Researcher: The target is the Nif11-like leader peptide family natural product precursor from Treponema primitia.

Target sequence: MAMHSAIEFIDRIRRDRSFRIAGYSVNTPEQFSAWIKAAGYNFTAGEIDDAFRVILLKAADEEAAEEIKEIRQWYTLQAQGMRS

Starting nanobody, numbered sequentially: QVQLVESGGGSVQAGGSLRLSCAASGSVSSLAVMGWFRQAPGKEREGVAALVVSTGYTYYANSVKGRFTVSLDNAKNTVYLQMNSLKPEDTALYYCAAIKRTSGGQSDDFGLLYWGQGTQVTVSA

Predicted starting complex, target first:
């Protein structure tokens, strides 16, 4: 059970631009999953969905909430879709 | 929709304890996350604690970890915030918040966010 890992991953994406840019470099869902695990994170799809909700609830203002929504959109595209 | 009503705020001396309650009513069967945030005068809002309804997972801000405990009574749809070892820095208006999962759309499926009116907590030195 790695709910805390999902929250830490999202927090890392928010605070570490180099880490976020590295995520843009992966091209397949398999590479994306491997990159997450190599960085030390481990969570299920349900856990990451709930982690986004926890962090949205914590958001201090509308700008923070919008950032969290944008990160989730990016995560969903990377986790599900291949980019041609 | 969902209505959230906070109670339990008040004044205590540093080192004291308070327990906040937040009763949820209305369409509560699909609540996904419940929690608390706070705002002190002249400061930005700070998320304090959250609880995932389905799993009981809890998350805390570093500033309150080890001192505050969030819990849920599912039968009453009531979330609690037990605040121990209170410090003057904890003085704030405390808001209950909840995210209700929507049953329909998937494109922005965080759900709907609700909050209460707030309850004042004052901690004197």
């Amino acid at each position: 059970m790695a709910m805390h890992s999902a929250i830490e991953f999202i927090d890392r994406i928010r605070r570490d631009r180099s880490f976020r840019i590295a995520g843009y470099s992966v091209n397949t869902p398999e590479q994306f999953s491997a990159w997450i695990k190599a960085a030390g994170y481990n969570f299920t799809a349900g856990e990451i969905d709930d982690a986004f909700r926890v962090i949205l609830l914590k958001a201090a203002d509308e700008e923070a909430a919008e950032e969290i929504k944008e990160i989730r959109q990016w995560y969903t595209l990377q986790a599900q879709g291949m980019r041609s | 929709q969902v209505q959230l009503v906070e109670s339990g705020g008040g004044s205590v001396q540093a080192g004291g304890s308070l327990r906040l309650s937040c009763a949820a009513s209305g369409s509560v069967s699909s609540l996904a996350v419940m929690g608390w945030f706070r705002q002190a005068p002249g400061k930005e809002r700070e998320g304090v604690a959250a609880l995932v309804v389905s799993t009981g997972y809890t998350y805390y801000a570093n500033s309150v970890k080890g001192r505050f405990t969030v819990s849920l009574d599912n039968a009453k749809n009531t979330v609690y915030l037990q605040m121990n070892s209170l410090k003057p820095e904890d003085t704030a208006l405390y808001y209950c918040a909840a995210i209700k999962r929507t049953s329909g759309g998937q494109s922005d499926d965080f759900g709907l966010l609700y909050w209460g009116q707030g309850t004042q907590v004052t901690v004197s030195a």

Modeller: Every structure and effect here is a computed prediction, with no binding measurements behind it.

Researcher: What does phenylalanine in place of both Tyr57 and Tyr59 in the binder's CDR2 do, with glutamate in place of Ile99 in CDR3?

Modeller: The modelled interface deteriorates, with no reliable pose. Originally, Tyr57 hydrogen-bonds to the backbone of target His4, Tyr59 to target Lys58, and Ile99 rests on target Arg53, Leu56 and Leu57. Losing hydroxyls or putting charge beside leucines could each be costly.

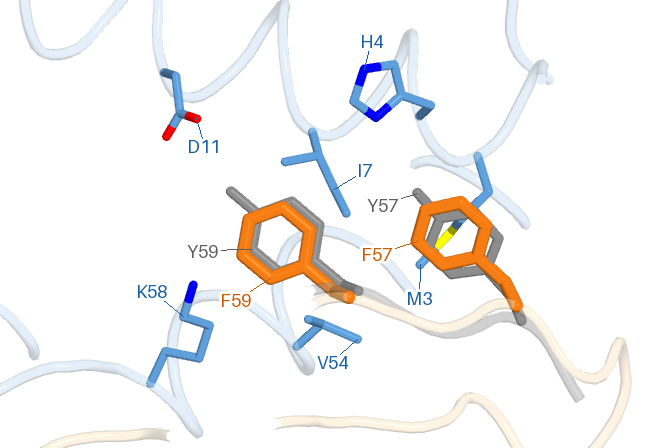
Phenylalanines at 57 and 59 near target His4 and Lys58, with old side chains gray, new ones orange and target residues blue. Each close-up shows one of several predicted models, with close polar atoms joined by dashes; the text counts only contacts that most of the models share.

Researcher: And tryptophan in place of Tyr57, phenylalanine in place of Ala97 and asparagine in place of Asp108?

Modeller: This mutant is predicted to destabilize the complex, and its placement is uncertain. Ala97 in CDR3 lies against target Leu57, where a ring may not fit, but no change can be singled out.

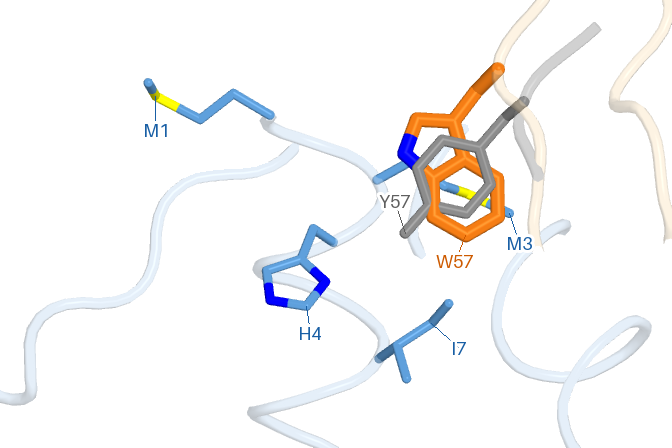
Tryptophan at 57 near target Met3, His4 and Ile7.

Researcher: What about leucine in place of Val33 in CDR1, with aspartate in place of Tyr57?

Modeller: The modelled interface deteriorates and no dependable pose emerges. Val33 fits against target Arg53, Val54 and Leu57, and Tyr57 covers target Met3 and Ile7. Leucine might crowd the first patch, while aspartate offers the second little nonpolar surface.

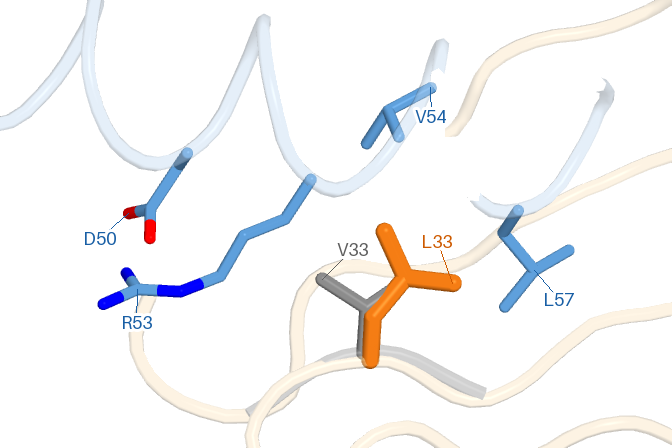
Leucine at 33, overlaid on the baseline pose, near target Arg53, Val54 and Leu57.

Researcher: Methionine in place of Phe110, in CDR3?

Modeller: Predicted stability is about the same, so the baseline stays. Methionine loses the ring's packing on target Arg53 but keeps the backbone hydrogen bond there, and still reaches target Phe52, Leu56, Ile68, Lys69 and Arg72. A flexible nonpolar chain seems sufficient.

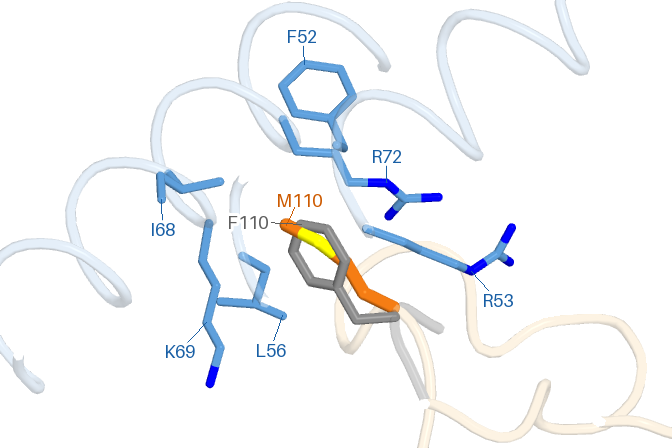
Methionine at 110 among target Phe52, Leu56 and Arg72.

Researcher: What about tryptophan in place of Tyr57 alone?

Modeller: The modelled interface improves, making this the baseline. Tryptophan keeps target Met3 and Ile7 and adds Val54. Broader nonpolar coverage apparently outweighs losing the His4 hydrogen bond, along with Tyr59's contact with target Ile7 and Phe110's with target Ile68. The earlier tryptophan mutant therefore probably suffered from its other changes.

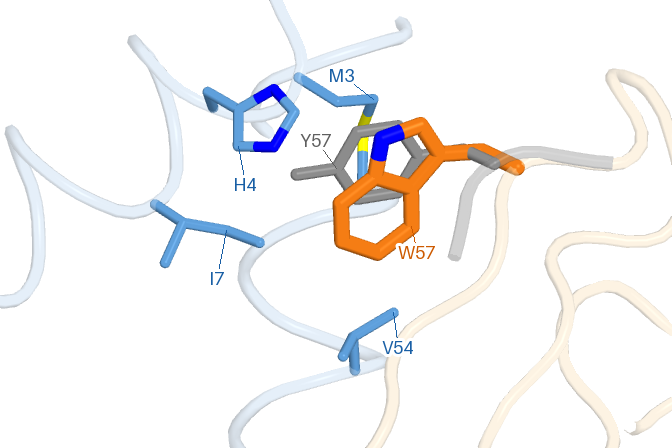
Tryptophan at 57 beside target Met3, Ile7 and Val54.

Researcher: Next, in CDR3, isoleucine in place of Asp108 and leucine in place of Gly111?

Modeller: Together they are predicted to stabilize the complex, and both carry forward. Glycine had no persistent contact, whereas leucine meets target Leu56 and Lys69, whose long stem suits nonpolar packing. Position 108 loses a faint contact with target Arg72. Leucine is the likelier contributor, though it is not isolated.

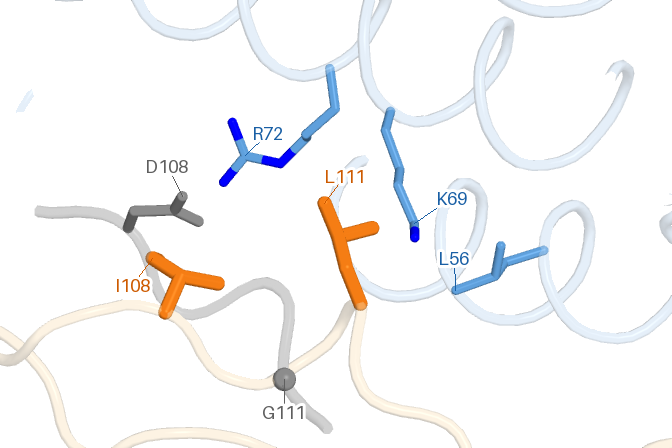
Leucine at 111 and isoleucine at 108 near target Leu56, Lys69 and Arg72, with the old binder overlaid.

Researcher: Tyrosine in place of Ile99?

Modeller: The modelled interface deteriorates sharply, leaving no trustworthy pose. Isoleucine nestles against target Arg53 and Leu56, a space that may be too tight for a ring.

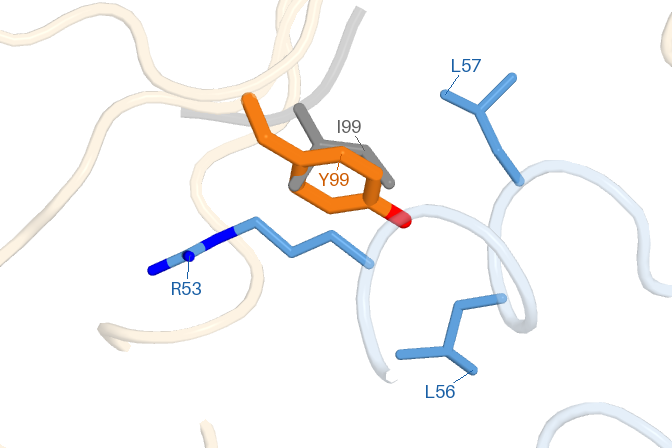
Tyrosine at 99 near target Arg53, Leu56 and Leu57.

Researcher: And tyrosine in place of Ala32, in CDR1?

Modeller: That is predicted to destabilize the complex greatly, with no convincing pose. Alanine sits directly against target Arg53, so there is probably little room for bulk.

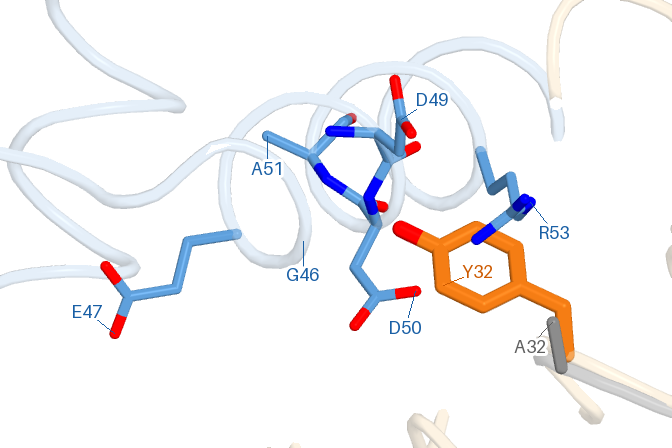
Tyrosine at 32, overlaid on the baseline pose, near target Asp50 and Arg53.

Researcher: How does methionine in place of Leu113, in CDR3, fare?

Modeller: The modelled interface improves, and methionine joins the baseline. Leucine had no lasting contact, but the longer, unbranched chain reaches target Leu57. Binder Ala50 also regains target Val54 and Leu111 gains target Arg72, suggesting a snugger overall fit.

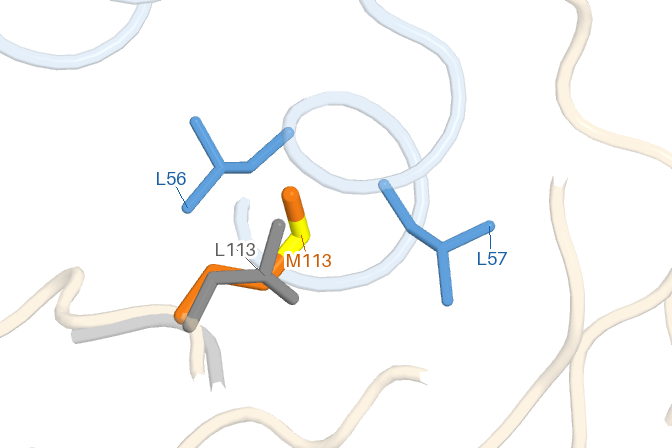
Methionine at 113 near target Leu56 and Leu57.

Researcher: Phenylalanine in place of Leu111?

Modeller: It is predicted to destabilize the complex. Leucine now touches target Phe52, Lys69 and Arg72; the ring keeps only Lys69, although binder Phe110 picks up Phe52. Framework Arg45 loses its packing on target Ala60 and its salt bridge to target Glu62, so the ring may shift the binder.

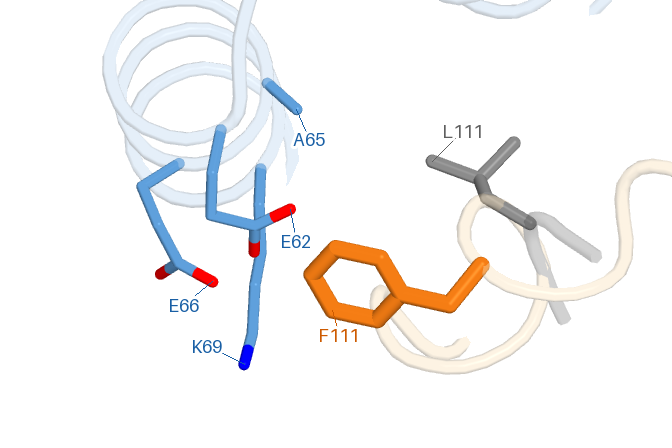
Phenylalanine at 111 near target Glu62 and Lys69, with the old binder overlaid.

Researcher: Take serine in place of Gly105, tyrosine in place of Phe110 and glutamine in place of Leu111, all in CDR3.

Modeller: The modelled interface deteriorates severely. Tyr110 adds a hydrogen bond to target Arg72, but polar Gln111 holds none of leucine's contacts, and Ser105 finds no partner. Framework contacts with target Ala60 and Glu62 also go. Lost packing at 111 is a plausible, unproven cause.

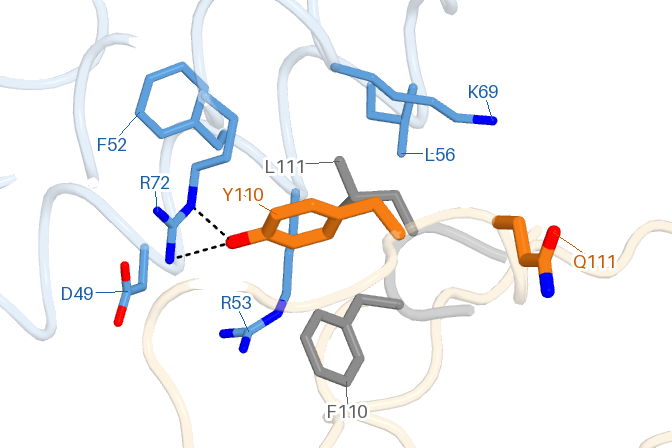
Glutamine at 111 and tyrosine at 110 near target Phe52, Lys69 and Arg72, with the old binder overlaid.

Researcher: What of leucine in place of Trp57, serine in place of Tyr59 and leucine in place of Ile99?

Modeller: They are predicted to destabilize the complex heavily, and the pose is unresolved. The rings covered target Met3, His4, Ile7, Val54 and Lys58, which smaller side chains probably cannot span. The reshaping at 99 may also matter.

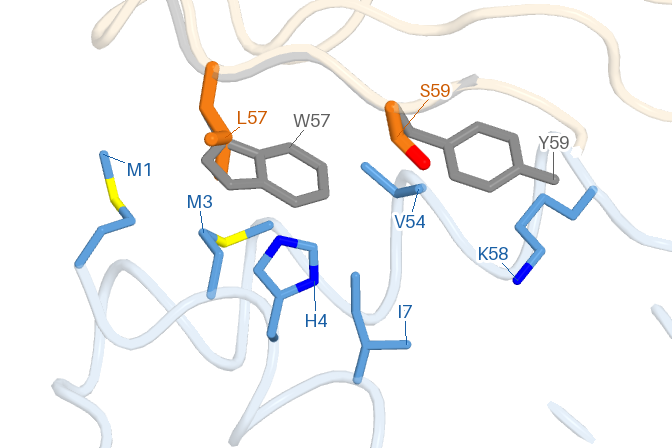
Leucine at 57 and serine at 59, overlaid on the baseline pose, near target Ile7, Val54 and Lys58.

Researcher: Arginine in place of Ser54 in CDR2, with histidine in place of Thr102 and methionine in place of Ile108 in CDR3?

Modeller: The modelled interface deteriorates markedly. These positions at most graze the target, before or after, and Arg54 forms no salt bridge with nearby target Asp50. Binder Ala50 loses target Val54, and Leu111 trades target Arg72 for Leu56, but that hardly explains so large a drop.

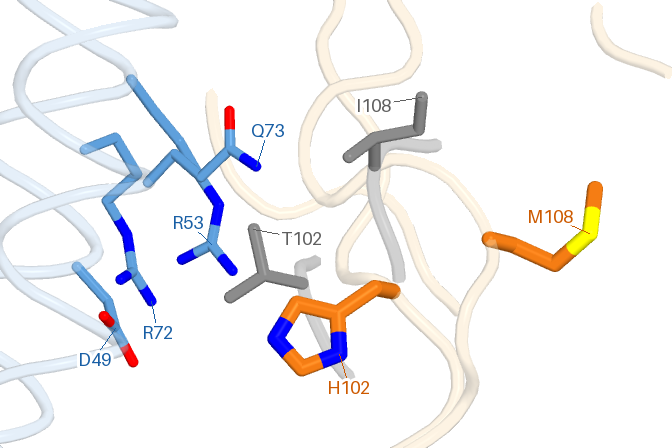
Histidine at 102 and methionine at 108 near target Arg53, Arg72 and Gln73.

Researcher: Phenylalanine in place of Tyr59, by itself?

Modeller: It is predicted to destabilize the complex strongly, with no credible pose. Tyrosine lies on target Val54 and Lys58. Only the hydroxyl is removed, yet its original hydrogen bond to Lys58 is absent in this baseline, so the contacts leave the reason unclear.

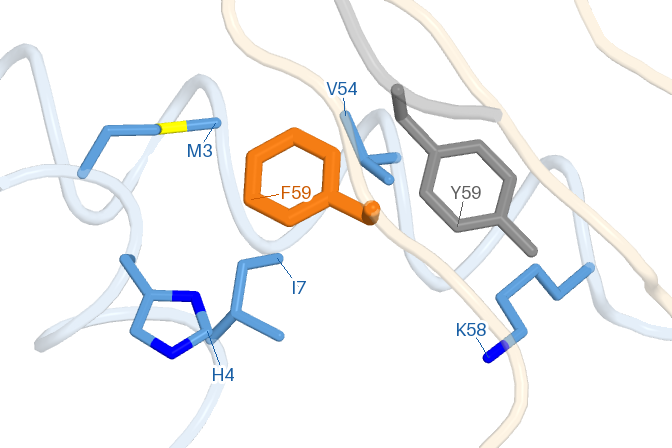
Phenylalanine at 59 near target Val54 and Lys58.

Researcher: In CDR3, what about proline in place of Lys100 and tyrosine in place of both Gly105 and Gln106?

Modeller: The modelled interface improves, and all three enter the baseline. Positions 105 and 106 had little or no contact. Now both rings rest on target Thr76, and Tyr105 also meets target Arg83 and makes a backbone hydrogen bond with target Arg72. Proline, like lysine, only brushes target Arg53, but may stiffen the loop. The Arg45 salt bridge is lost, and the credit cannot be divided.

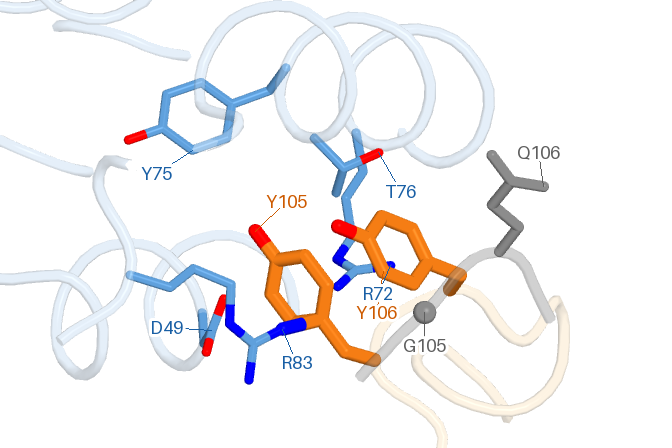
Tyrosines at 105 and 106 near target Arg72, Thr76 and Arg83, with the old binder overlaid.

Researcher: Glycine in place of neighbouring Ser107?

Modeller: The modelled interface fares much the same, and serine stays. A faint contact moves from target Arg72 to Gln73. Binder Tyr105 loses its contacts while Arg101 gains packing on target Arg53, so the loop may have comparable alternative arrangements.

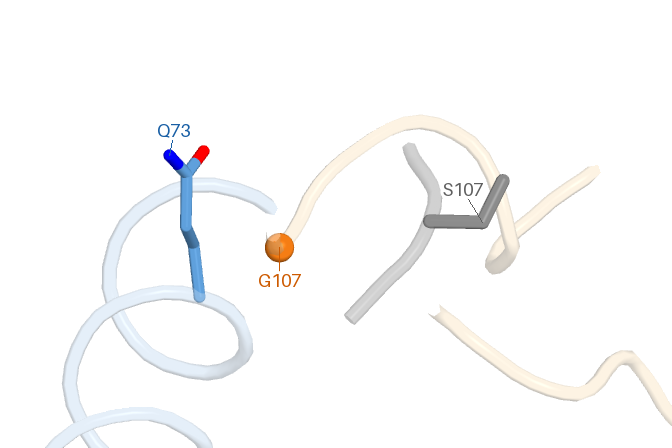
Glycine at 107 near target Gln73, with the old binder overlaid.

Researcher: Arginine in place of Tyr105?

Modeller: Predicted stability is essentially unchanged, so tyrosine remains. Arginine keeps the backbone hydrogen bond and swaps packing on target Thr76 and Arg83 for a salt bridge to target Asp49. Its charge also approaches target Arg72, which may offset that gain.

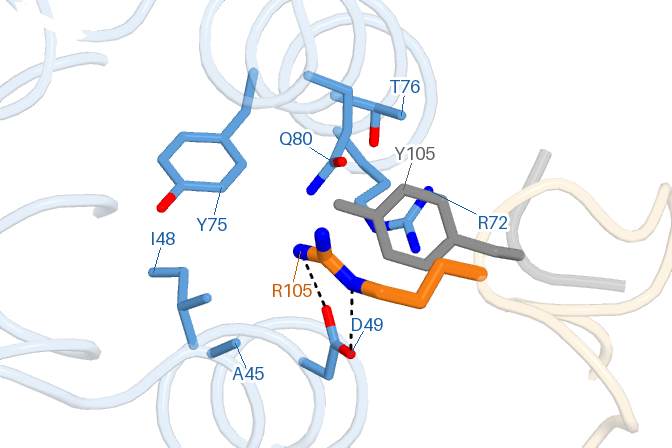
Arginine at 105 near target Asp49, Arg72 and Thr76.

Researcher: Isoleucine in place of Leu111?

Modeller: This change is predicted to destabilize the complex. Isoleucine keeps target Phe52 and Arg72 but exchanges Arg53 and Lys69 for Leu56. Binder Tyr105 loses its contacts, though Asp109 gains a salt bridge to target Arg72. Branching nearer the backbone may fit less well.

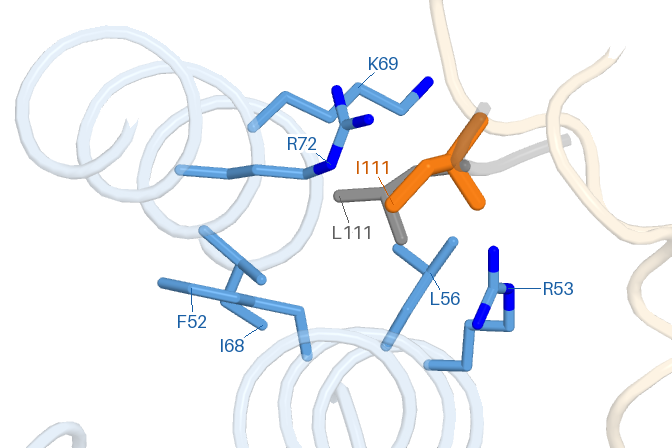
Isoleucine at 111 among target Phe52, Leu56 and Arg72.

Researcher: Leucine in place of Val52 in CDR2, with threonine in place of Ile99?

Modeller: The modelled interface deteriorates drastically, without a reliable pose. Leucine may crowd target Asp50, which valine touches, and threonine offers target Arg53 and Leu56 less nonpolar surface. Either could be responsible.

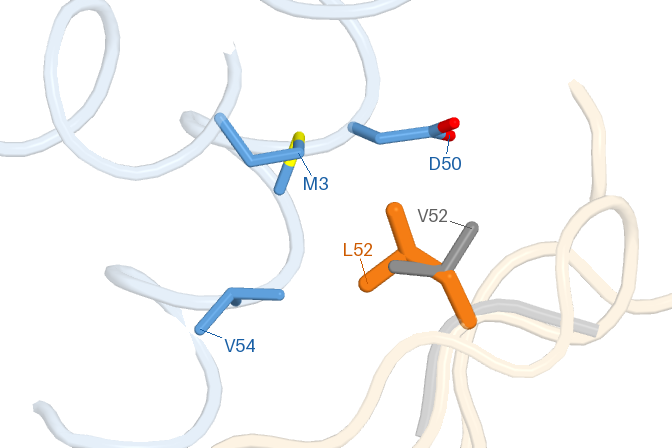
Leucine at 52, overlaid on the baseline pose, near target Asp50 and Val54.

Researcher: Which design comes out best?

Modeller: The one carrying Trp57, Pro100, Tyr105, Tyr106, Ile108, Leu111 and Met113. Its modelled interface is confidently placed and far better than the start's.

Final sequence: QVQLVESGGGSVQAGGSLRLSCAASGSVSSLAVMGWFRQAPGKEREGVAALVVSTGWTYYANSVKGRFTVSLDNAKNTVYLQMNSLKPEDTALYYCAAIPRTSGYYSIDFLLMYWGQGTQVTVSA

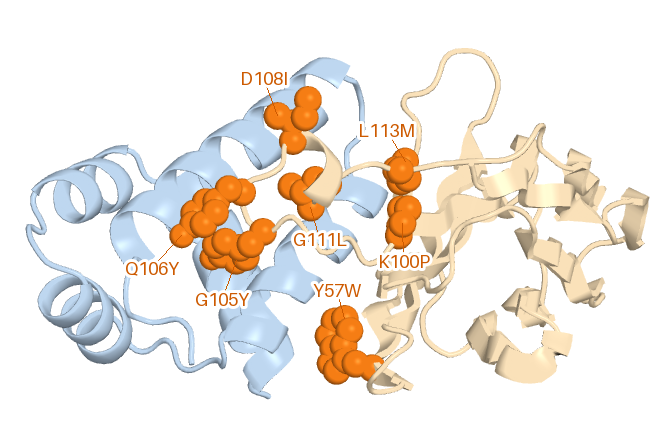
The final complex, with the target pale blue, the binder pale orange and changed side chains as orange spheres.

Researcher: What does this target want from a binder?

Modeller: The predictions favor close, largely nonpolar packing along the helix running from target Asp50 to Lys58. On the binder, that means compact residues at 32, 33, 52 and 97, isoleucine at 99 and methionine at 113, though 33, 52 and 97 change only in combinations. Tryptophan at 57 covers the target's N-terminal helix, with tyrosine at 59 beside it.

Toward target Phe52, Lys69 and Arg72, they favor leucine at 111 over phenylalanine or isoleucine. Position 110 accepts phenylalanine or methionine in the starting design. Tyrosines at 105 and 106 extend the interface to target Thr76, although arginine does as well at 105.

They disfavor bulky rings at 32 and 99, removing Tyr59's hydroxyl and, less certainly, short or polar replacements at 57, 99 and 111. An added hydrogen bond or salt bridge does not by itself ensure a better predicted complex.